The target is the bacterial disulfide-bond oxidoreductase YfcG.

Target sequence: MTLKIYGAPRSRAFRVLWAAEELGIPYEHIPTDFQDGSKKPEFLAINPNGRIPAIDDGGFHLFESLAITMYLAKKHGGAKLYPATPEAEACLWQWSLWGANEIELPLVQWIGNRYVLPPDKRSETIAAEAEAKLPRPLAVLDAHLANRQYMVGDAFTIADLNVASLLYTAWFNKADLSRWPNVKAWLDRILARPGALKARKLREV

Starting antibody Fv, with heavy and light chains each numbered sequentially: VH: QITLKESGPTLVKPTQTLTLTCTVSGFSLENSGVHWIRQPPGKALEWLGVIYSDDSKLYNAAFMSRLTITKDNSKNQVVLTMNNMDPVDTATYYCARALDVNPQLGYWGQGTLVTVSS VL: DIQMTQSPSSLSASVGDRVTITCKASQDISAFVAWYQQKPGKAPKLLIYDASYRYTGVPDRFSGSGYGTDFTFTISSLQPEDIATYFCQQNYRGTGTFGQGTKLEIK

Computed backbone of the complex, before any changes:
Amino acid sequence: MTLKIYGAPRSRAFRVLWAAEELGIPYEHIPTDFQDGSKKPEFLAINPNGRIPAIDDGGFHLFESLAITMYLAKKHGGAKLYPATPEAEACLWQWSLWGANEIELPLVQWIGNRYVLPPDKRSETIAAEAEAKLPRPLAVLDAHLANRQYMVGDAFTIADLNVASLLYTAWFNKADLSRWPNVKAWLDRILARPGALKARKLREV
Amino acid sequence: QITLKESGPTLVKPTQTLTLTCTVSGFSLENSGVHWIRQPPGKALEWLGVIYSDDSKLYNAAFMSRLTITKDNSKNQVVLTMNNMDPVDTATYYCARALDVNPQLGYWGQGTLVTVSS
Amino acid sequence: DIQMTQSPSSLSASVGDRVTITCKASQDISAFVAWYQQKPGKAPKLLIYDASYRYTGVPDRFSGSGYGTDFTFTISSLQPEDIATYFCQQNYRGTGTFGQGTKLEIK
């Protein structure tokens, strides 16, 4: 049975689609929007939260985009994307959870209110609050990347994919990342990968 | 269990091209990069360059013009090519791998001495 | 390139002595220094990474400290098997530059 990926490319499904492309695994992308598609009974049978993305892998249902990418890398990666040791695996989870907790919301708020939302829906207050929250976690990431090509060891892993996907909209909209030059250089490399380019074509039409 | 082993000629004439092979086991070249380092007799270690798991490369600027690193994942081999050898290039050549989490070089081959003389 | 100036170039000490070796970086490299031990005819062996963390299996008598430009490697009580050359390495911006080494001898 072919892996089914439910979601819209302009959503957290992006990182799941990107993981599948990096792994070179066949999948069926089932377009599912967050307003209607994710609320239908057939989707709720896969993800009762009514949120995208979700997968169906031969009858195995999974939601939470970061958990999905870890699952796909571990199951289908062979030697790719998922490290062999407990310590390196722990670092994958550390950076993925850290990104979800420290980066995701303020980044969405920043980029939404500076670049993406219609001008009449933007909030200067929300943007300024987000801009005040981001320097600390971005400085942590920038310092970590100062002596590394990749987030964990000497290899591209799902940690790079997960964290870069959290920063994608800032990078794509050309937000000013000059304060964090190691983050900027790393994003330029990671988002230029062939698997990233394939996934990006799905959302950058 | 992680091992790296250098092989290739031990004697090269000036102006010739050196080719060394690093054969790895206990890990996949799709999962880690491999670095090359050399050490002239009685002198300091010199980092030469790295090939990462995704084939991206970084070279020491001092050697960049005559240095190429390539690999073949299916053969578990990384190849160093260095053009226009000179007697000052006489050194023990090592390949090495970083730690699983940290970028420092925790796994080294035994090294191979290459002498460059006429 | 970032230069690592290591001192002393050679050192003679007695078993049980405290031995100290320093490295100075030509610019701020945060904590990104590693220390290696190299016995004659052998490959280098990693002892300390990120200035102060002992690698797996390294005895407690080996330690490191420092931040910024000034770094110190210490053997708290010298043992006969510690005869070696010791190297520092920076890996702050990709080049992996090494210090020139400190040759440690007994007596």
């Amino acid at each position: 049975m072919t892996l089914k990926i439910y979601g819209a490319p302009r959503s957290r499904a992006f990182r799941v689609l990107w993981a599948a492309e990096e792994l070179g695994i066949p999948y069926e992308h089932i377009p599912t929007d967050f307003q209607d598609g994710s609320k239908k009974p057939e989707f709720l049978a896969i993800n009762p939260n009514g949120r995208i993305p979700a997968i169906d892998d031969g009858g195995f249902h999974l939601f939470e985009s970061l958990a999905i990418t870890m699952y796909l890398a571990k199951k289908h990666g062979g030697a790719k994307l998922y490290p062999a040791t407990p310590e390196a695996e722990a670092c994958l989870w550390q950076w993925s959870l850290w990104g979800a907790n420290e980066i995701e919301l303020p980044l969405v708020q920043w980029i939404g209110n500076r670049y993406v939302l219609p001008p009449d829906k933007r909030s200067e207050t929300i943007a300024a609050e987000a801009e005040a929250k981001l320097p600390r976690p971005l400085a942590v990431l920038d310092a970590h990347l100062a002596n590394r090509q990749y987030m964990v060891g000497d290899a591209f892993t799902i940690a790079d994919l997960n964290v870069a996907s959290l920063l994608y909209t800032a990078w794509f909209n050309k937000a000013d990342l000059s304060r964090w030059p190691n983050v900027k250089a790393w994003l330029d490399r990671i988002l230029a990968r062939p698997g990233a380019l394939k996934a990006r074509k799905l959302r950058e039409v | 269990q992680i091992t790296l082993k250098e092989s290739g000629p031990t004697l090269v004439k000036p102006t010739q091209t050196l080719t060394l092979t690093c054969t790895v086991s206990g890990f996949s070249l799709e999962n880690s990069g491999v670095h090359w380092i050399r050490q002239p007799p009685g002198k300091a270690l010199e980092w030469l360059g790295v090939i990462y798991s995704d084939d991206s490369k970084l070279y020491n600027a001092a050697f960049m013009s005559r240095l190429t690193i390539t690999k073949d994942n299916s053969k578990n081999q990384v190849v160093l090519t260095m053009n226009n050898m000179d007697p000052v290039d006489t050194a023990t050549y090592y390949c090495a791998r970083a730690l699983d989490v940290n970028p420092q070089l925790g796994y080294w081959g035994q090294g191979t001495l290459v002498t460059v003389s006429s | 390139d970032i230069q690592m100036t290591q001192s002393p170039s050679s050192l003679s000490a007695s078993v049980g002595d405290r031995v100290t070796i320093t490295c100075k970086a030509s610019q701020d490299i945060s904590a990104f220094v590693a220390w290696y031990q190299q016995k004659p005819g052998k490959a280098p062996k990693l002892l300390i990474y990120d200035a102060s963390y002992r690698y797996t299996g390294v005895p407690d008598r080996f330690s490191g400290s420092g931040y910024g430009t000034d770094f110190t490697f210490t053997i708290s009580s010298l043992q006969p098997e510690d005869i070696a050359t010791y190297f520092c390495q920076q890996n702050y911006r990709g080049t992996g530059t090494f210090g020139q080494g400190t040759k440690l001898e007994i007596k």

All structures and binding outcomes here are predictions from modeled complexes, not measurements.

The first candidate, heavy P103→H, is a far poorer predicted binder than the starting design, which serves as the baseline. In CDR-H3, the proline rests against target N147 and R148, whereas the histidine version cannot be reliably placed on the target. Proline restricts the backbone, so its loss may alter the loop's shape as well as its fit.

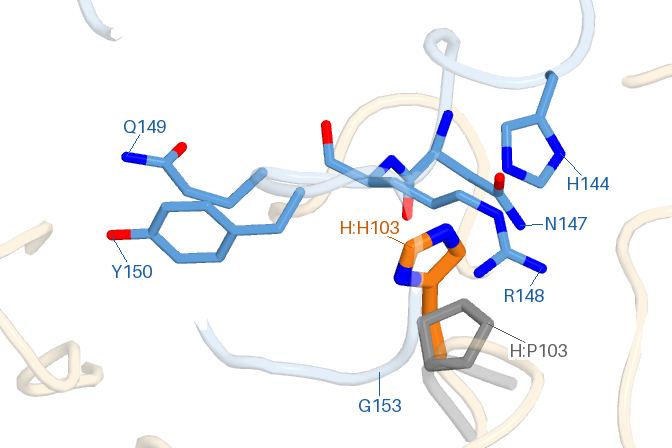
Heavy P103→H is overlaid on the baseline pose near target N147 and R148, with the old side chain gray, the new one orange and target residues blue. Dashes in these pictures mark polar contacts in a single prediction; the text counts only contacts that most of the models share.

Light F32→K + D50→H leaves predicted binding about the same, and the baseline stands. In CDR-L1, phenylalanine's packing against target A146 and N147 gives way to a lysine hydrogen bond with the target A143 backbone. Light position 50, in CDR-L2, loses a faint contact with target N147. New backbone hydrogen bonds from light N91 and G94 may offset packing lost at heavy A98 and P103.

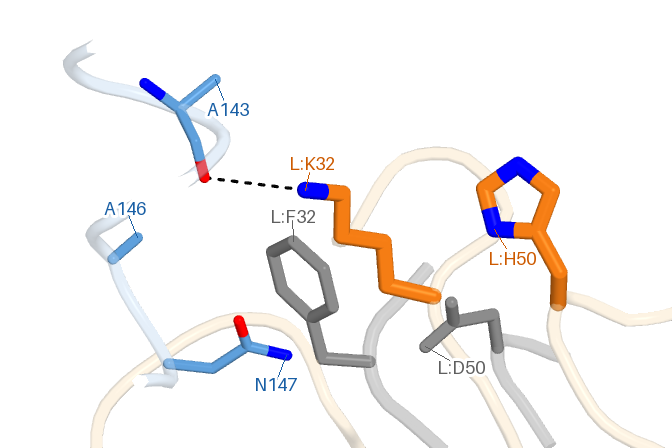
Light F32→K + D50→H is shown with target A143, A146 and N147.

Heavy P103→Y gives a much poorer predicted binder. Tyrosine replaces the compact ring lying against target N147 and R148, and no dependable complex emerges. As with histidine, added bulk or lost backbone restraint is a plausible cause.

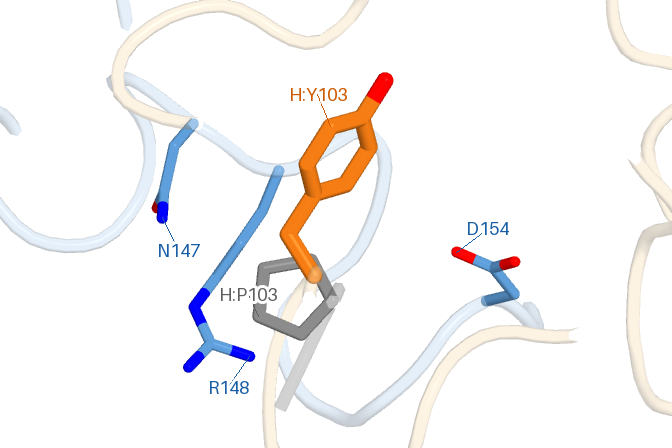
Heavy P103→Y is overlaid on the baseline pose beside target N147, R148 and D154.

With light N91→E, the Fv is a far poorer predicted binder. The CDR-L3 asparagine only grazes target N147, and the glutamate version has no well-defined placement. So faint a contact does not explain the loss, although a charge could be costly to bury here.

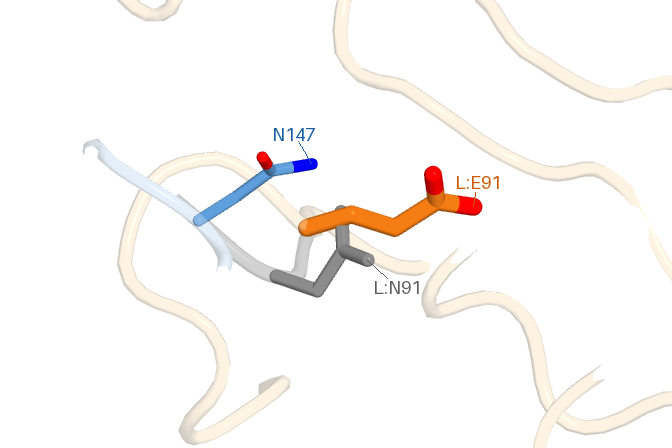
Light N91→E is superimposed on the baseline pose next to target N147.

Heavy G33→K makes a much poorer predicted binder. This CDR-H1 glycine forms a main-chain hydrogen bond with the backbone of target D154, while with lysine the docking becomes uncertain. Such a close approach probably leaves little room for a long side chain, even one opposite in charge to the aspartate.

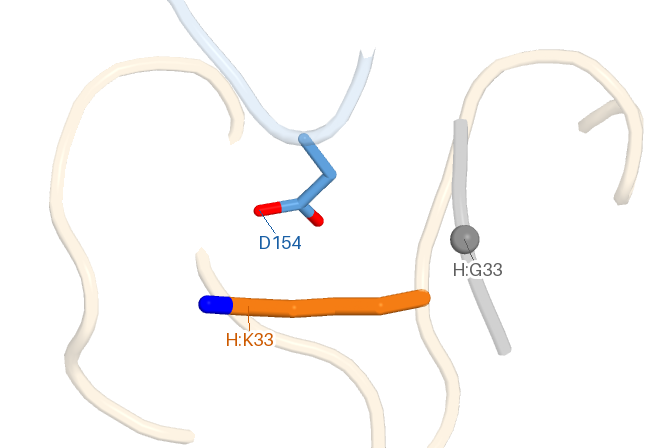
Heavy G33→K appears beside target D154.

Light G94→R is a better predicted binder and becomes the baseline. Where glycine makes no lasting contact, arginine reaches from CDR-L3 across target N147, R148 and Q149, hydrogen-bonding to the glutamine. Heavy S56 and light N91 gain hydrogen bonds, while heavy V101 loses its bond to target G153 and heavy A98 and P103 lose some packing. The new contacts apparently outweigh both these losses and the like charge of nearby target R189.

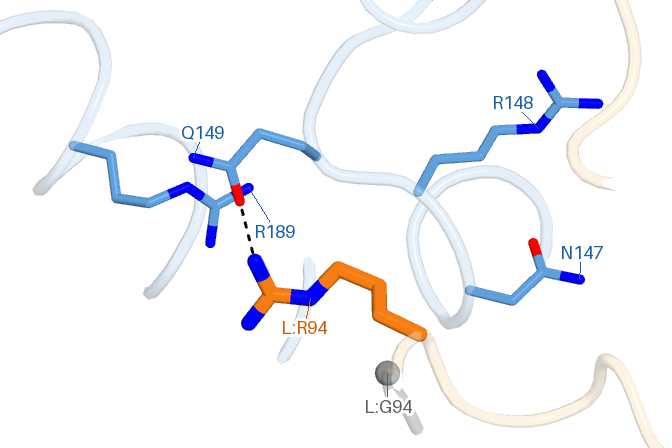
Light G94→R is drawn with target N147, R148, Q149 and R189.

Heavy S56→N + light R94→K yields a better predicted binder, and both changes are carried forward. In CDR-H2, asparagine keeps serine's hydrogen bond to target Y150 but drops the one to Q149. Lysine reproduces arginine's contacts, including its proximity to target R189. The contacts do not account for the gain, and neither change can be credited alone.

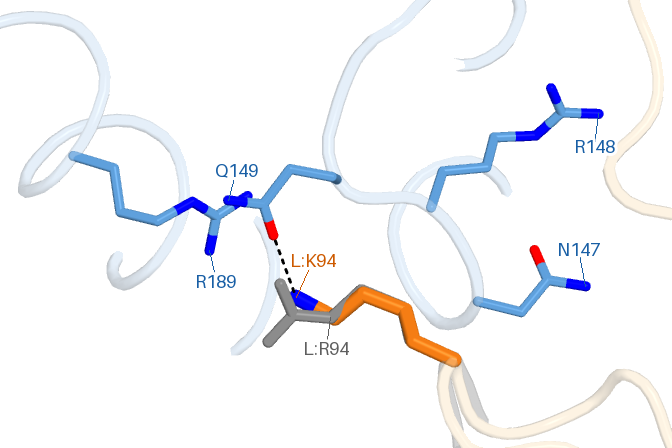
Light R94→K is shown among target N147, R148, Q149 and R189.

The candidate with heavy N102→D + P103→T is a far poorer predicted binder. In the baseline, both residues skim target R148, and the proline also brushes N147. The altered Fv finds no convincing position. This fits a structural role for the proline, though the added negative charge could also contribute.

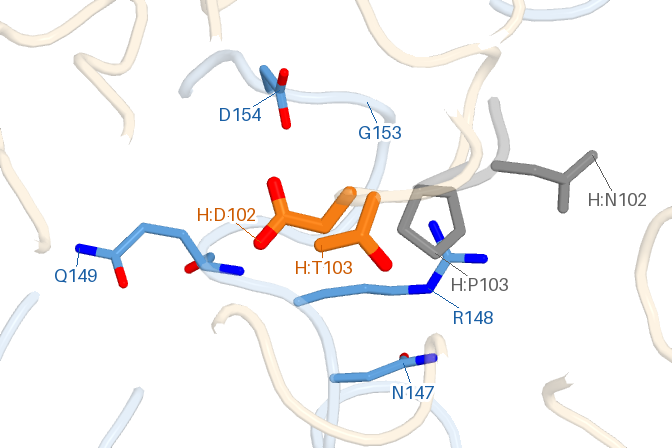
Heavy N102→D + P103→T is overlaid on the baseline pose near target N147, R148 and Q149.

Heavy V50→H + Y52→L produces a poorer predicted binder. Histidine adds only a glancing contact with target Q149, where valine has no steady partner. Leucine meets the same target residues as tyrosine, Q149, Y150 and D154, but heavy N56 loses its hydrogen bond to target Y150. A branched side chain may cover this patch less well than a flat ring, or histidine may disturb CDR-H2.

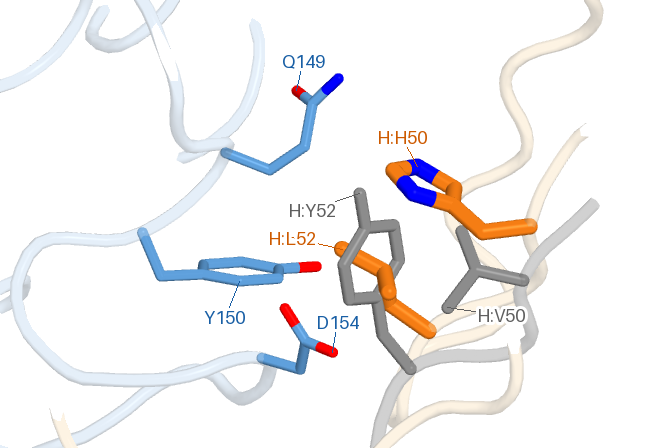
Heavy V50→H + Y52→L appears with target Q149, Y150 and D154.

Heavy H35→Y + S53→H is a comparable predicted binder and is not kept. Tyrosine preserves the hydrogen bond to target D154 and adds packing there. The new histidine retains serine's contact with target A155, extends to Y150 and F156, and bonds to the backbone of F156 instead of D154. Contacts lost by heavy E30, D100 and V101 may cancel these additions.

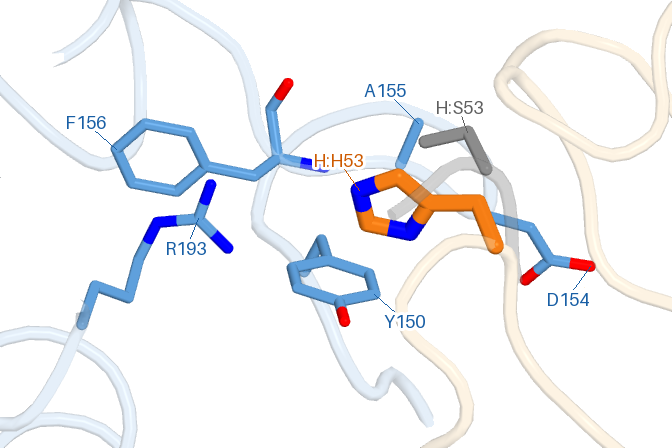
Heavy S53→H is drawn with target Y150, D154, A155 and F156.

Heavy Y52→F + light K94→R gives a better predicted binder, which takes over as the baseline. Phenylalanine lies against target Q149, Y150 and D154 just as tyrosine does, suggesting that the hydroxyl is dispensable. Arginine keeps lysine's packing with target R148 and Q149 and the hydrogen bond to Q149, but no longer rests on N147. Removing a hydroxyl with no target partner might lower the cost of shedding water, although the effects of the two changes cannot be separated.

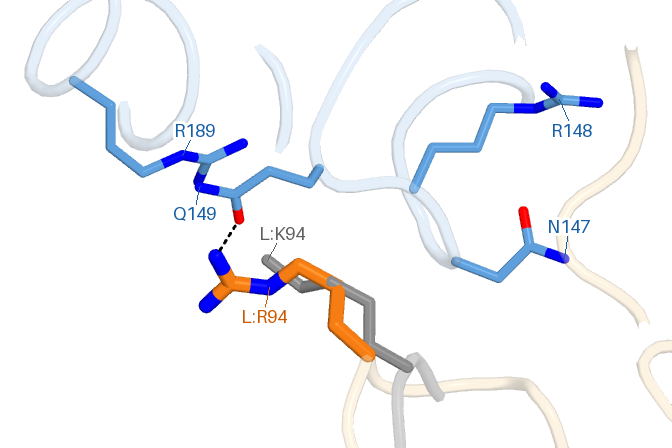
Light K94→R appears beside target N147, R148, Q149 and R189.

With heavy V101→Q + light Y92→L, the result is a much poorer predicted binder. The CDR-H3 valine nestles against target helix residues E87, A88 and C91, and its backbone bonds to target R148. The CDR-L3 tyrosine merely brushes target A146 and N147. The candidate has no reliable binding geometry, perhaps because the longer, polar glutamine suits the valine's niche badly, though the light-chain change may also matter.

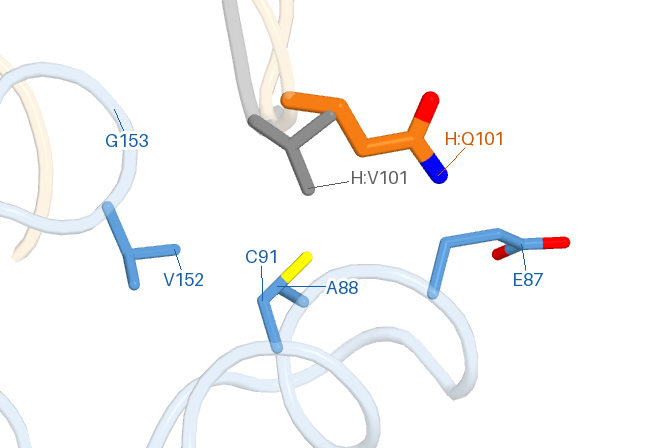
Heavy V101→Q is superimposed on the baseline pose near target E87, A88 and C91.

Heavy F52→K + light Y92→F is a far poorer predicted binder. A flexible, charged chain replaces the ring covering target Q149, Y150 and D154, and the modeled arrangement becomes doubtful. Losing that ring seems the likelier cause, since the light-chain change only removes a hydroxyl from a residue in marginal contact.

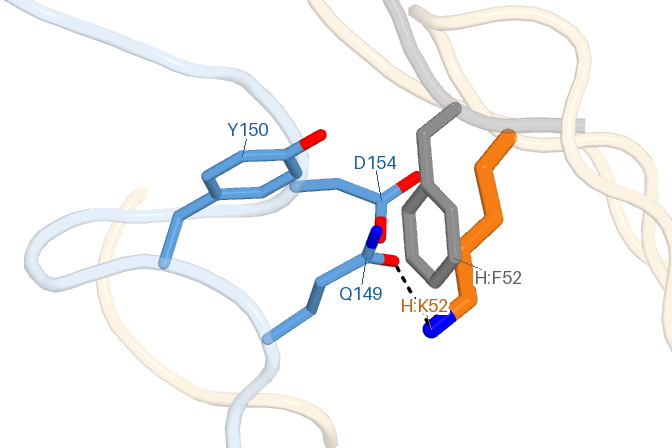
Heavy F52→K is shown with target Q149, Y150 and D154.

Light D50→H + R93→I makes the Fv a much poorer predicted binder. The aspartate scarcely reaches target N147 and the arginine has no persistent target contact, yet the candidate cannot be docked with confidence. Direct contacts offer no explanation. Because light D50→H is tolerated alongside F32→K, suspicion falls on light R93→I, possibly through an effect on the shape of CDR-L3.

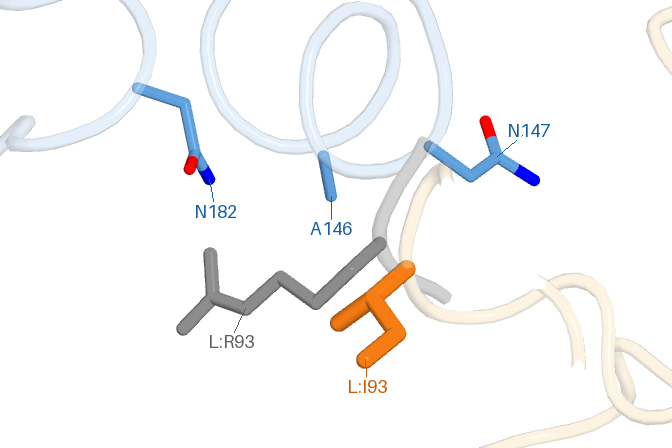
Light R93→I is drawn with target A146, N147 and N182.

Heavy F52→V + light D50→E results in a far poorer predicted binder. Valine offers less surface than phenylalanine to target Q149, Y150 and D154, while glutamate lengthens a side chain that only skims target N147. No trustworthy complex is obtained. The outcome is consistent with a need for a ring at heavy 52, although every nonaromatic replacement there comes with a second change.

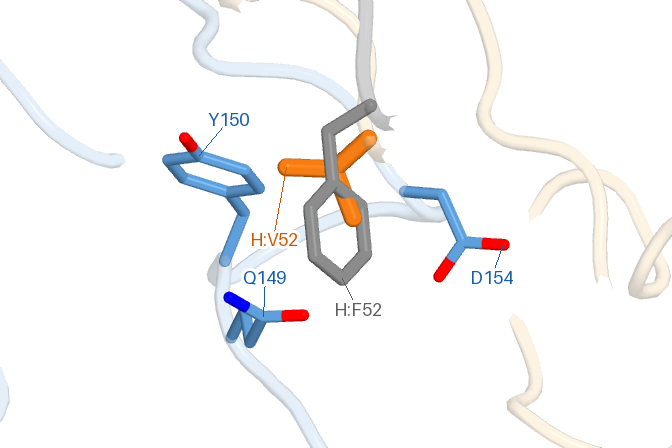
Heavy F52→V appears beside target Q149, Y150 and D154.

The best design overall carries heavy Y52→F + heavy S56→N + light G94→R. It is a far better predicted binder than the start, and its interface is modeled with confidence.

Final sequence: VH: QITLKESGPTLVKPTQTLTLTCTVSGFSLENSGVHWIRQPPGKALEWLGVIFSDDNKLYNAAFMSRLTITKDNSKNQVVLTMNNMDPVDTATYYCARALDVNPQLGYWGQGTLVTVSS VL: DIQMTQSPSSLSASVGDRVTITCKASQDISAFVAWYQQKPGKAPKLLIYDASYRYTGVPDRFSGSGYGTDFTFTISSLQPEDIATYFCQQNYRRTGTFGQGTKLEIK

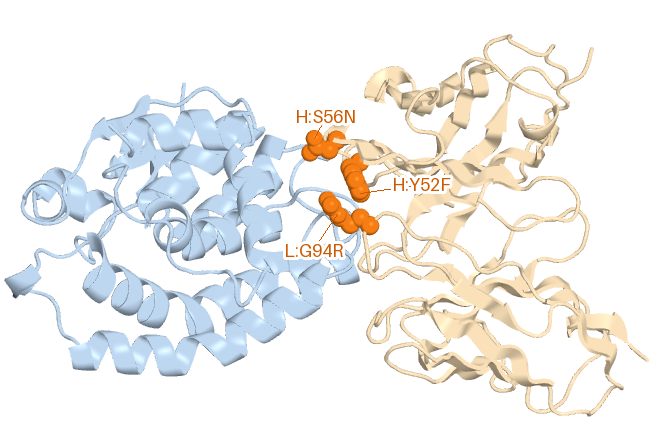
The whole final complex shows the target in pale blue and the binder in pale orange, with side chains that differ from the start as orange spheres.

The predictions favor a binder that grips the target loop from N147 to A155. On the heavy chain, this means an aromatic ring at 52 over target Q149, Y150 and D154, with polar groups around it: heavy H35 bonds to target D154, heavy D54 and N56 bond to target Y150, and heavy D54 forms a salt bridge with target R193. Heavy V101 supplies a compact hydrophobic side chain against the neighboring helix, while heavy E30 and N31 engage the target at A79 and K80. At light 94, a long hydrogen-bond donor, arginine or lysine, is favored for reaching target Q149 despite the nearby positive charge.

The predictions also favor keeping glycine at heavy 33 and proline at heavy 103, and avoiding glutamate at light 91. On the less certain evidence of paired changes, they argue against nonaromatic residues at heavy 52, glutamine at heavy 101 and isoleucine at light 93, so even a position with little target contact is not necessarily free to change.